# Reshaping a minibinder for a GSKIP domain-containing protein

The target was a GSKIP domain-containing protein from Brachycera.

Target sequence: MENNVNIHPQDEEIIDWRDEAIAIINDVKPHVSEVFISEKLESNNFHIFLNLRTLENRKCCVKVSGSGFQIAGEEYDTTDALTENPEDVFETPYALLTTISEGYVQSFASKLAERMNALA

Starting binder: SRRRYRRAFAAERGPDSPSFLEHLLNIVDELAPRRGELSLDEMEEEFMRRFYRAAERYGLSESVAELKARIAREHFAELRARQ

Modelled complex:
């Protein structure tokens, strides 16, 4: 009787990490010098890597997974800084950027303040 | 670990959905025409209420939300000082 159970893609519990990465990139790119998906490092059902350059011109590679956001390397397309220490994982990209880039915080603040001047 | 990925909203938002900053700027644009009607205190109260709802919707952690809230409140204080 339930032969026609709703067919879900078997990947329903699998995050499409490229789609998630694109959303993350759009949220943060006004506040960094550049950010893009690493095409040299493997993405899969469990993680994706982002290359990021801060407004201070510091580069890093960020691992994005179900655990969160972790600095993987101090250069594009590198993973040599990855640790298994859970204290090195940020819950959000905002927490990571707030920690490593004063320019990120100031860019958000200045853009919001500029618009808020209309409230005076 | 208690640290978990805070979902970016790709799966629940269309391609034209605003970023967190854009969402806040839209709140400002909705309040600005009411300048003659509302005081800065009233505007701040309404903005901050909508701010916290947006922070929850966009998955900001409490610490990041409070940092960004402080930025907004400090600018309201600057606006008051100019009056």
């Amino acid at each position: 009787m339930e032969n026609n159970v709703n067919i879900h893609p078997q990947d329903e519990e699998i995050i499409d990490w490229r789609d998630e990465a694109i959303a993350i990139i759009n949220d943060v790119k006004p506040h960094v010098s550049e950010v893009f998906i690493s095409e040299k490092l493997e993405s899969n059902n469990f993680h994706i890597f982002l290359n990021l350059r801060t407004l201070e011109n510091r580069k890093c590679c960020v691992k994005v997974s179900g655990s969160g956001f972790q600095i993987a390397g101090e250069e594009y397309d590198t993973t040599d800084a990855l640790t298994e220490n859970p204290e090195d994982v940020f819950e959000t990209p905002y927490a990571l950027l707030t920690t490593i880039s004063e320019g990120y915080v100031q860019s958000f603040a200045s853009k919001l303040a500029e618009r808020m001047n209309a409230l005076a | 670990s208690r640290r978990r990925y805070r979902r970016a909203f790709a799966a629940e938002r269309g391609p034209d959905s605003p970023s967190f900053l854009e969402h806040l700027l839209n709140i400002v644009d909705e309040l600005a025409p009411r300048r003659g009607e509302l005081s800065l205190d009233e505007m701040e109260e309404e903005f901050m209420r909508r701010f916290y709802r947006a922070a929850e919707r966009y998955g900001l952690s409490e610490s990041v939300a409070e940092l960004k809230a402080r930025i907004a409140r400090e600018h309201f204080a600057e606006l008051r000082a100019r009056q």

However plausible, all structures and binding effects here were computed, not measured.

## The binder's helices

The first mutant, p.Phe47Met/p.Tyr58His, changed binder helix 2, where Phe47 grazed target Leu112 and Tyr58 grazed target Tyr94. When both were introduced, the predicted verdict for binding was impairment. Met47 reached target Met116 and His58 skimmed target Asp27 and Tyr94, but binder Lys68 lost its hydrogen bond to target Tyr104. Either substitution may have shifted the helices. The starting binder remained the parent sequence, the best design so far.

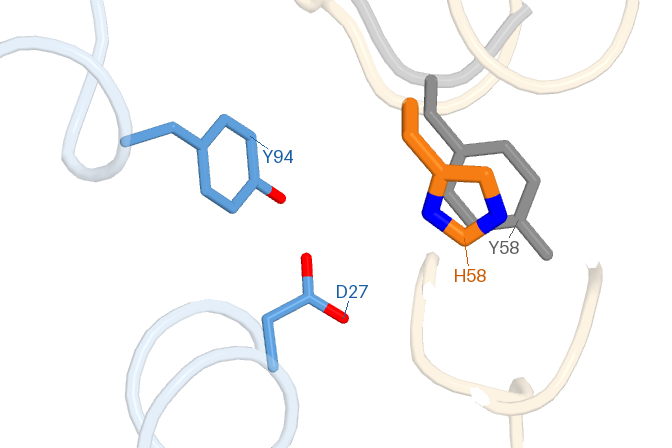
Binder p.Tyr58His beside target Asp27 and Tyr94, with the old side chain gray, the new one orange and target residues blue. In every panel, a dashed line is a polar contact in that particular model; the text counts only contacts that most of the models share.

In helix 1, p.Leu25Tyr replaced a leucine resting on target Leu112 and Arg115. The modelled outcome was a more stable complex, and this became the parent sequence. Tyr25 lay against target Lys111 and Arg115 and hydrogen-bonded to the Lys111 backbone. A ring with a polar tip probably suited these long, charged side chains.

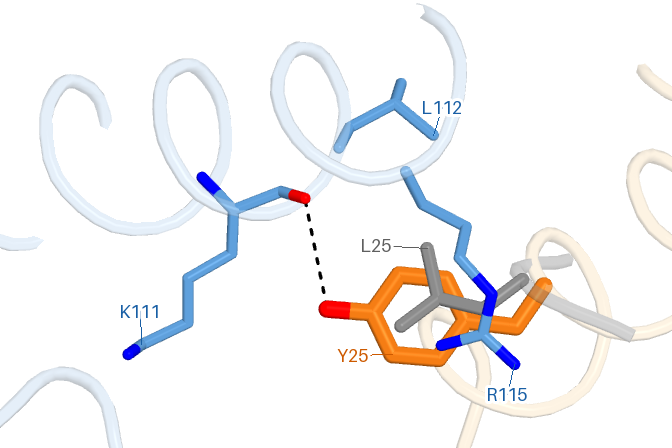
Binder p.Leu25Tyr with target Lys111, Leu112 and Arg115.

In helix 3, p.Leu67Met altered a contact with target Val105. Relative to the parent sequence, it made a far poorer predicted binder. Met67 only brushed target Thr98, and binder Arg35 lost its hydrogen bond to target Ala120, changes that hardly explained so large a drop.

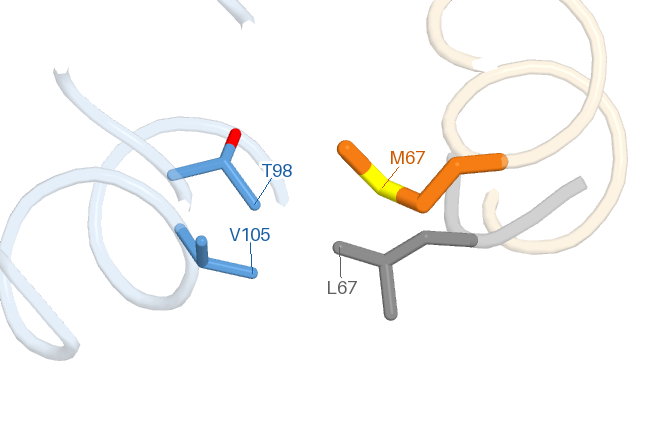
Binder p.Leu67Met with target Thr98 and Val105.

## Around target Phe69 and Tyr94

Next came p.Tyr5Arg/p.Val64Leu. Tyr5, in the binder's N-terminal loop, touched target Trp17, Ile24, Gly68 and Phe69 and hydrogen-bonded to Glu20 and Gly66; Val64, in helix 3, touched target Ala95. In summary, the pair was a predicted improvement, and both were kept. Arg5 had no lasting contact, while Leu64 spanned target Tyr94, Ala95 and Thr98, and binder Phe9 engaged target Glu20 and Phe69. Fuller hydrophobic packing, a resettled loop or both may have helped.

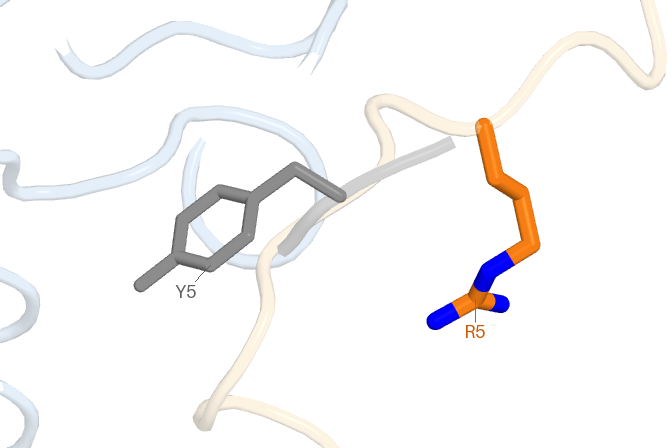
Binder p.Tyr5Arg, with the old binder laid onto the new pose.

The substitution p.Phe9Tyr added a hydroxyl to a ring nestled among target Ile24, Phe69, Thr92, Pro93 and Tyr94. With it, the computed verdict was impaired binding. Tyr9 hydrogen-bonded to target Asp27 but lost target Thr92 and its own backbone bond to target Glu20. Accommodating the hydroxyl possibly pulled the loop out of position.

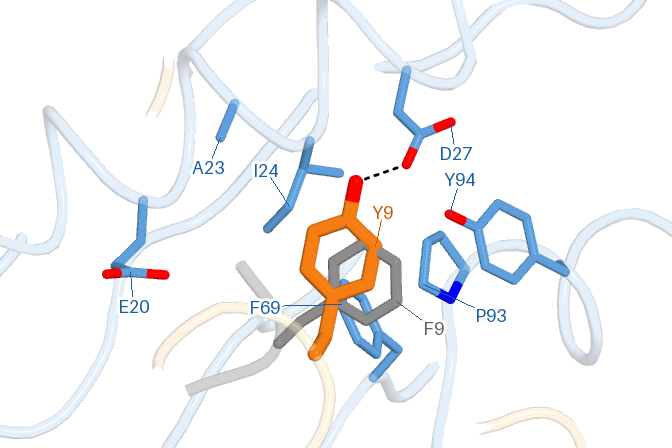
Binder p.Phe9Tyr with target Glu20, Ile24, Asp27, Phe69 and Tyr94.

## The target's C-terminal helix and acidic N-terminal stretch

In helix 3, p.His75Lys replaced a histidine that lay against target Ala113 and Met116 and hydrogen-bonded to Asn117 and the Ala113 backbone. The predicted outcome was an essentially unchanged complex, so the parent sequence stood. Lys75 kept everything except the backbone bond, its long stem and amine apparently doing much the same job.

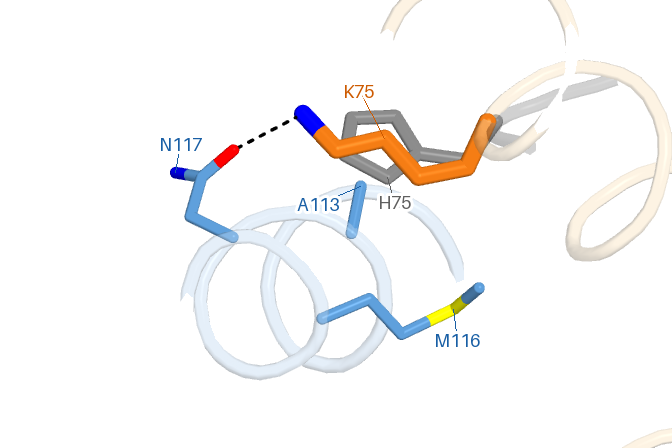
Binder p.His75Lys with target Ala113, Met116 and Asn117.

That substitution recurred in p.Leu21Thr/p.Leu67Phe/p.His75Lys. Leu21, in helix 1, sat against target Phe108, Lys111 and Leu112, while Leu67 now lacked a steady partner. Compared with the parent sequence, this was a poorer binder in the model. Phe67 reached target Val105 and Lys75 behaved as before, but Thr21 only skimmed target Asp27, His31 and Phe108. Lost hydrophobic packing at binder position 21 was a plausible cause, as was added bulk at 67.

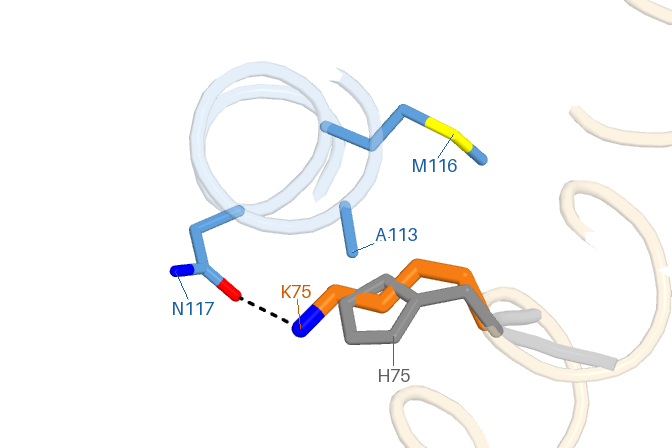
Binder p.His75Lys in the triple mutant, with target Ala113, Met116 and Asn117.

The mutant p.Arg7Ile/p.Ala8Asp changed the loop, where Arg7 grazed target Trp17, Ser65 and Gly66, and Ala8 met target Ile15. Overall, it was a predicted setback. Neither new residue held a contact, and binder Phe9 lost target Glu20 and Thr92. Removing a positive charge and adding a negative one may have been unfavorable beside this acidic stretch.

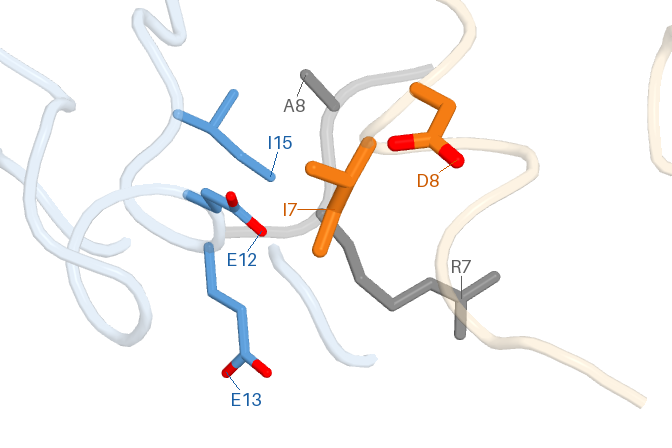
Binder p.Arg7Ile/p.Ala8Asp with target Glu12, Glu13 and Ile15, the old binder laid onto the new pose.

In helix 3, p.Lys68Phe/p.Glu74Val/p.His75Lys replaced a lysine lying on target Phe108, a glutamate with no stable partner, and the histidine beside target Asn117. When these were introduced, the predicted verdict was improvement, and all three joined the parent sequence. Phe68 met target Phe108, Val74 stayed free, and Lys75 repeated its earlier contacts. Since p.His75Lys alone had been neutral, aromatic packing at 68 or charge removal at 74 seemed the likelier cause.

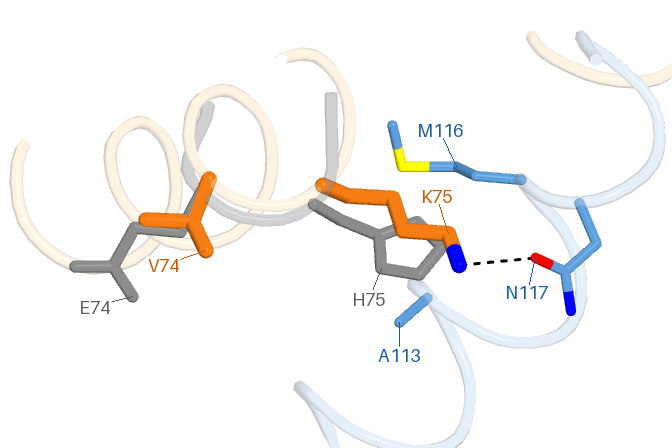
Binder p.Glu74Val/p.His75Lys with target Ala113, Met116 and Asn117.

The mutant p.Leu21Phe/p.Arg35Trp/p.Ile71Leu altered the leucine beside target Phe108, a loop arginine hydrogen-bonded to the backbone of target Ala120, and an isoleucine on target Ala109. The computed outcome was a greatly destabilized complex. Phe21 added target His31, Trp35 lay on target Leu119 and Ala120 without the hydrogen bond, and Leu71 kept its partner. Binder Tyr25, Tyr58 and Ala72 lost packing, suggesting that the bulky rings disturbed the wider fit.

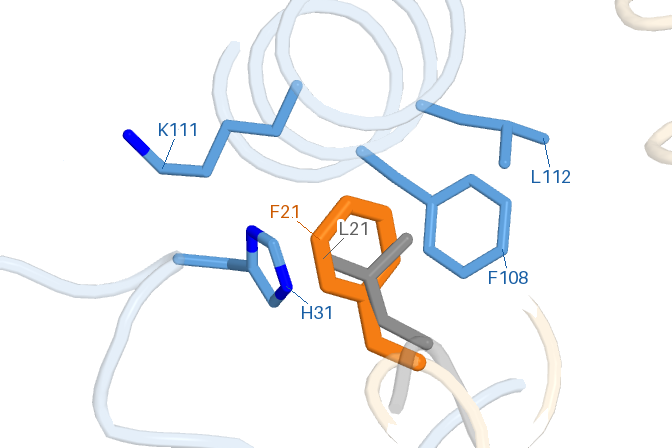
Binder p.Leu21Phe with target His31, Phe108, Lys111 and Leu112.

In p.Arg2Tyr/p.Met43Val, the original arginine had no persistent contact, and the helix 2 methionine touched target Leu119. Relative to the parent sequence, this made an equivalent predicted binder, which was not kept. Tyr2 stayed unengaged and Val43 still reached target Leu119, so a smaller hydrophobic side chain apparently sufficed.

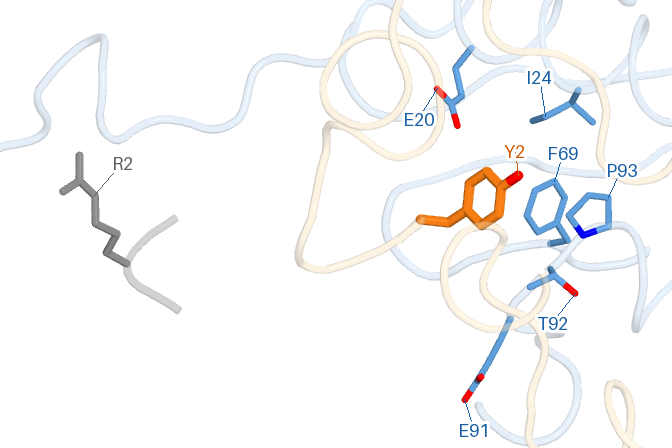
Binder p.Arg2Tyr with target Glu20, Ile24, Phe69 and Pro93, the old binder laid onto the new pose.

The mutant p.Phe9Ile/p.Leu24Arg/p.Leu67Ile changed the ring beside target Phe69, a helix 1 leucine on target Phe108 and Leu112, and a leucine grazing target Thr98 and Val105. In sum, it was a large predicted setback. Ile9 disengaged, Arg24 kept only target Phe108, and Ile67 made the same light contacts. Binder Phe20 and Leu21 also lost packing. A charge within this hydrophobic cluster was a likely cause, though it was never tested alone.

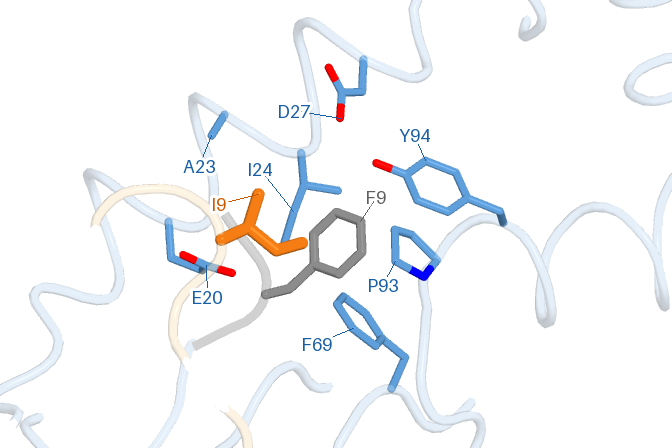
Binder p.Phe9Ile with target Glu20, Ile24, Phe69, Pro93 and Tyr94.

## The binder's helix 3 and N-terminal loop

The substitution p.Leu67Glu put an acid where leucine brushed target Thr98 and Val105. With it, the predicted verdict for binding was no change, and leucine stayed. Glu67 only skimmed target Thr98. The position seemed peripheral, which left methionine's penalty in an earlier parent sequence unexplained.

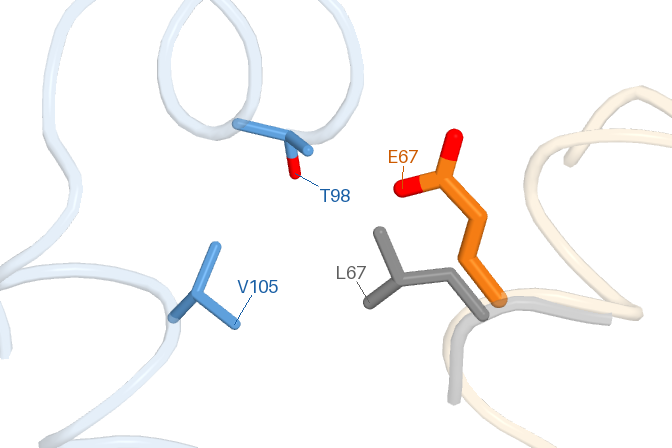
Binder p.Leu67Glu with target Thr98 and Val105.

In the loop, p.Ser1Lys/p.Arg7Asn replaced an unengaged serine and an arginine grazing target Gly66. The modelled outcome was a similarly stable complex, and neither was retained. Lys1 stayed free, while Asn7 hydrogen-bonded to the backbone of target Ser65 and Gly66 and touched Gly68 and Phe69. Contacts lost by binder Ala8, Phe9 and Ala11 perhaps cancelled these gains.

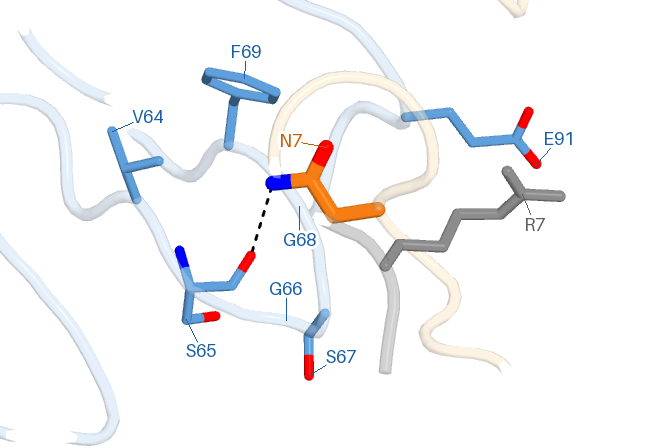
Binder p.Arg7Asn with target Ser65, Gly66, Gly68 and Phe69.

The mutant p.Ala8Arg/p.Phe9Ala/p.Arg82Ile changed an alanine on target Ile15 and Glu20, the ring beside target Phe69, and a helix 3 arginine hydrogen-bonded to target Asn117. It was predicted to bind about as well as the parent sequence, which stood. Arg8 brushed target Phe69, Ala9 and Ile82 held nothing, and the loop's backbone bonds to target Glu20 vanished. The contacts did not explain this tolerance; perhaps the helices carried most of the interaction.

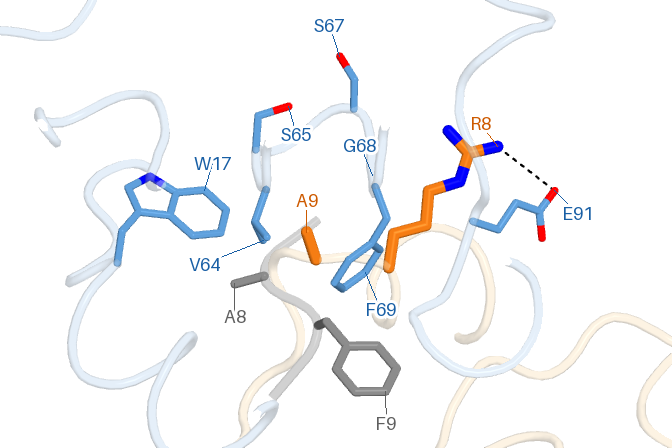
Binder p.Ala8Arg/p.Phe9Ala with target Trp17, Ser65, Phe69 and Glu91.

In p.Arg2Met/p.Ala11Ser, the original arginine lacked a partner, and the alanine's backbone hydrogen-bonded to target Glu20. In summary, this was a neutral change in the model and was not adopted. Met2 remained free, and Ser11 added a side-chain bond to target Glu20, which probably just replaced bonds to water.

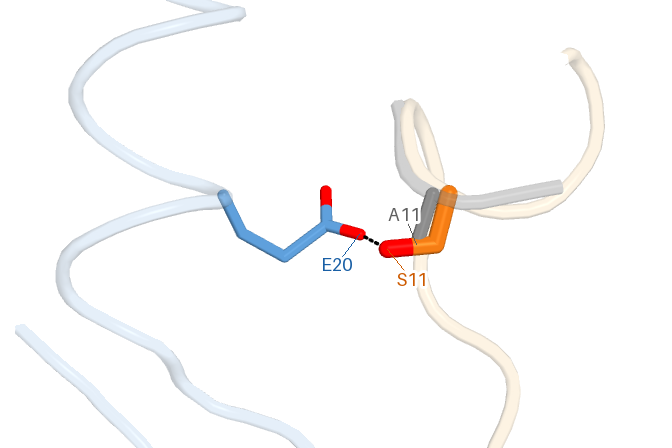
Binder p.Ala11Ser with target Glu20.

Alone, p.Ile71Leu changed the helix 3 residue resting on target Ala109. Against the parent sequence, it gave an equivalent predicted binder, and isoleucine stayed. Leu71 kept the contact, suggesting that either isomer fitted and that the earlier triple mutant had suffered from binder Phe21, Trp35 or both.

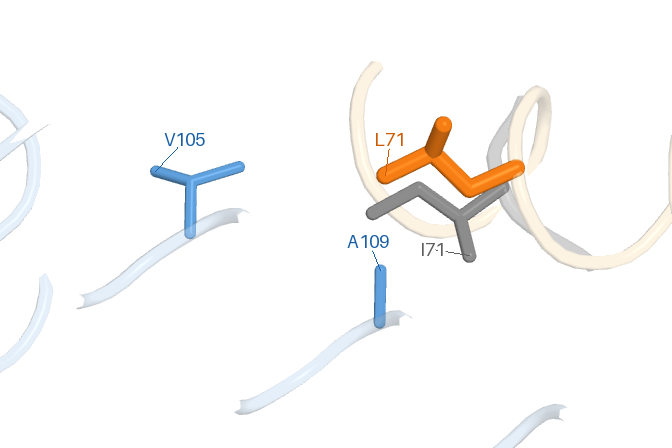
Binder p.Ile71Leu with target Val105 and Ala109.

## The whole interface

The best design carried p.Tyr5Arg/p.Leu25Tyr/p.Val64Leu/p.Lys68Phe/p.Glu74Val/p.His75Lys. It was predicted to bind far better than the starting binder, with a confidently modelled interface.

Final sequence: SRRRRRRAFAAERGPDSPSFLEHLYNIVDELAPRRGELSLDEMEEEFMRRFYRAAERYGLSESLAELFARIARVKFAELRARQ

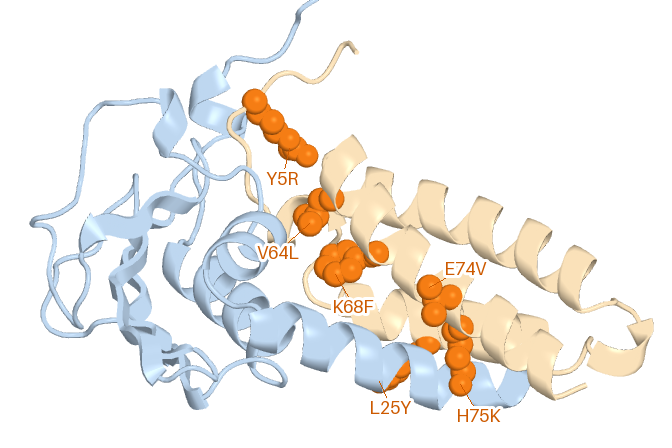
The final complex, with the target pale blue, the binder pale orange and side chains that differ from the start as orange spheres.

The predictions favored a hydrophobic face against the target's C-terminal helix: binder Phe20, Leu21, Leu24 and Phe68 around target Phe108, and binder Val28, Met43 and Phe76 around target Leu119. Binder Leu64 extended that face to target Tyr94 and Thr98, although it and Phe68 were only tested in combinations. At the polar edge, tyrosine at binder position 25 gave the only isolated gain, beside the salt bridge from binder Asp29 to target Arg115. Binder position 75 accepted histidine or lysine as a hydrogen-bond partner for target Asn117, while 43 and 71 tolerated other aliphatic side chains.

The predictions disfavored methionine at binder position 67 and tyrosine at 9. Less certainly, they argued against a charge at 24, a small polar or aromatic residue at 21, tryptophan at 35, and a more acidic N-terminal loop. Extra hydrogen bonds from that loop brought no predicted gain by themselves.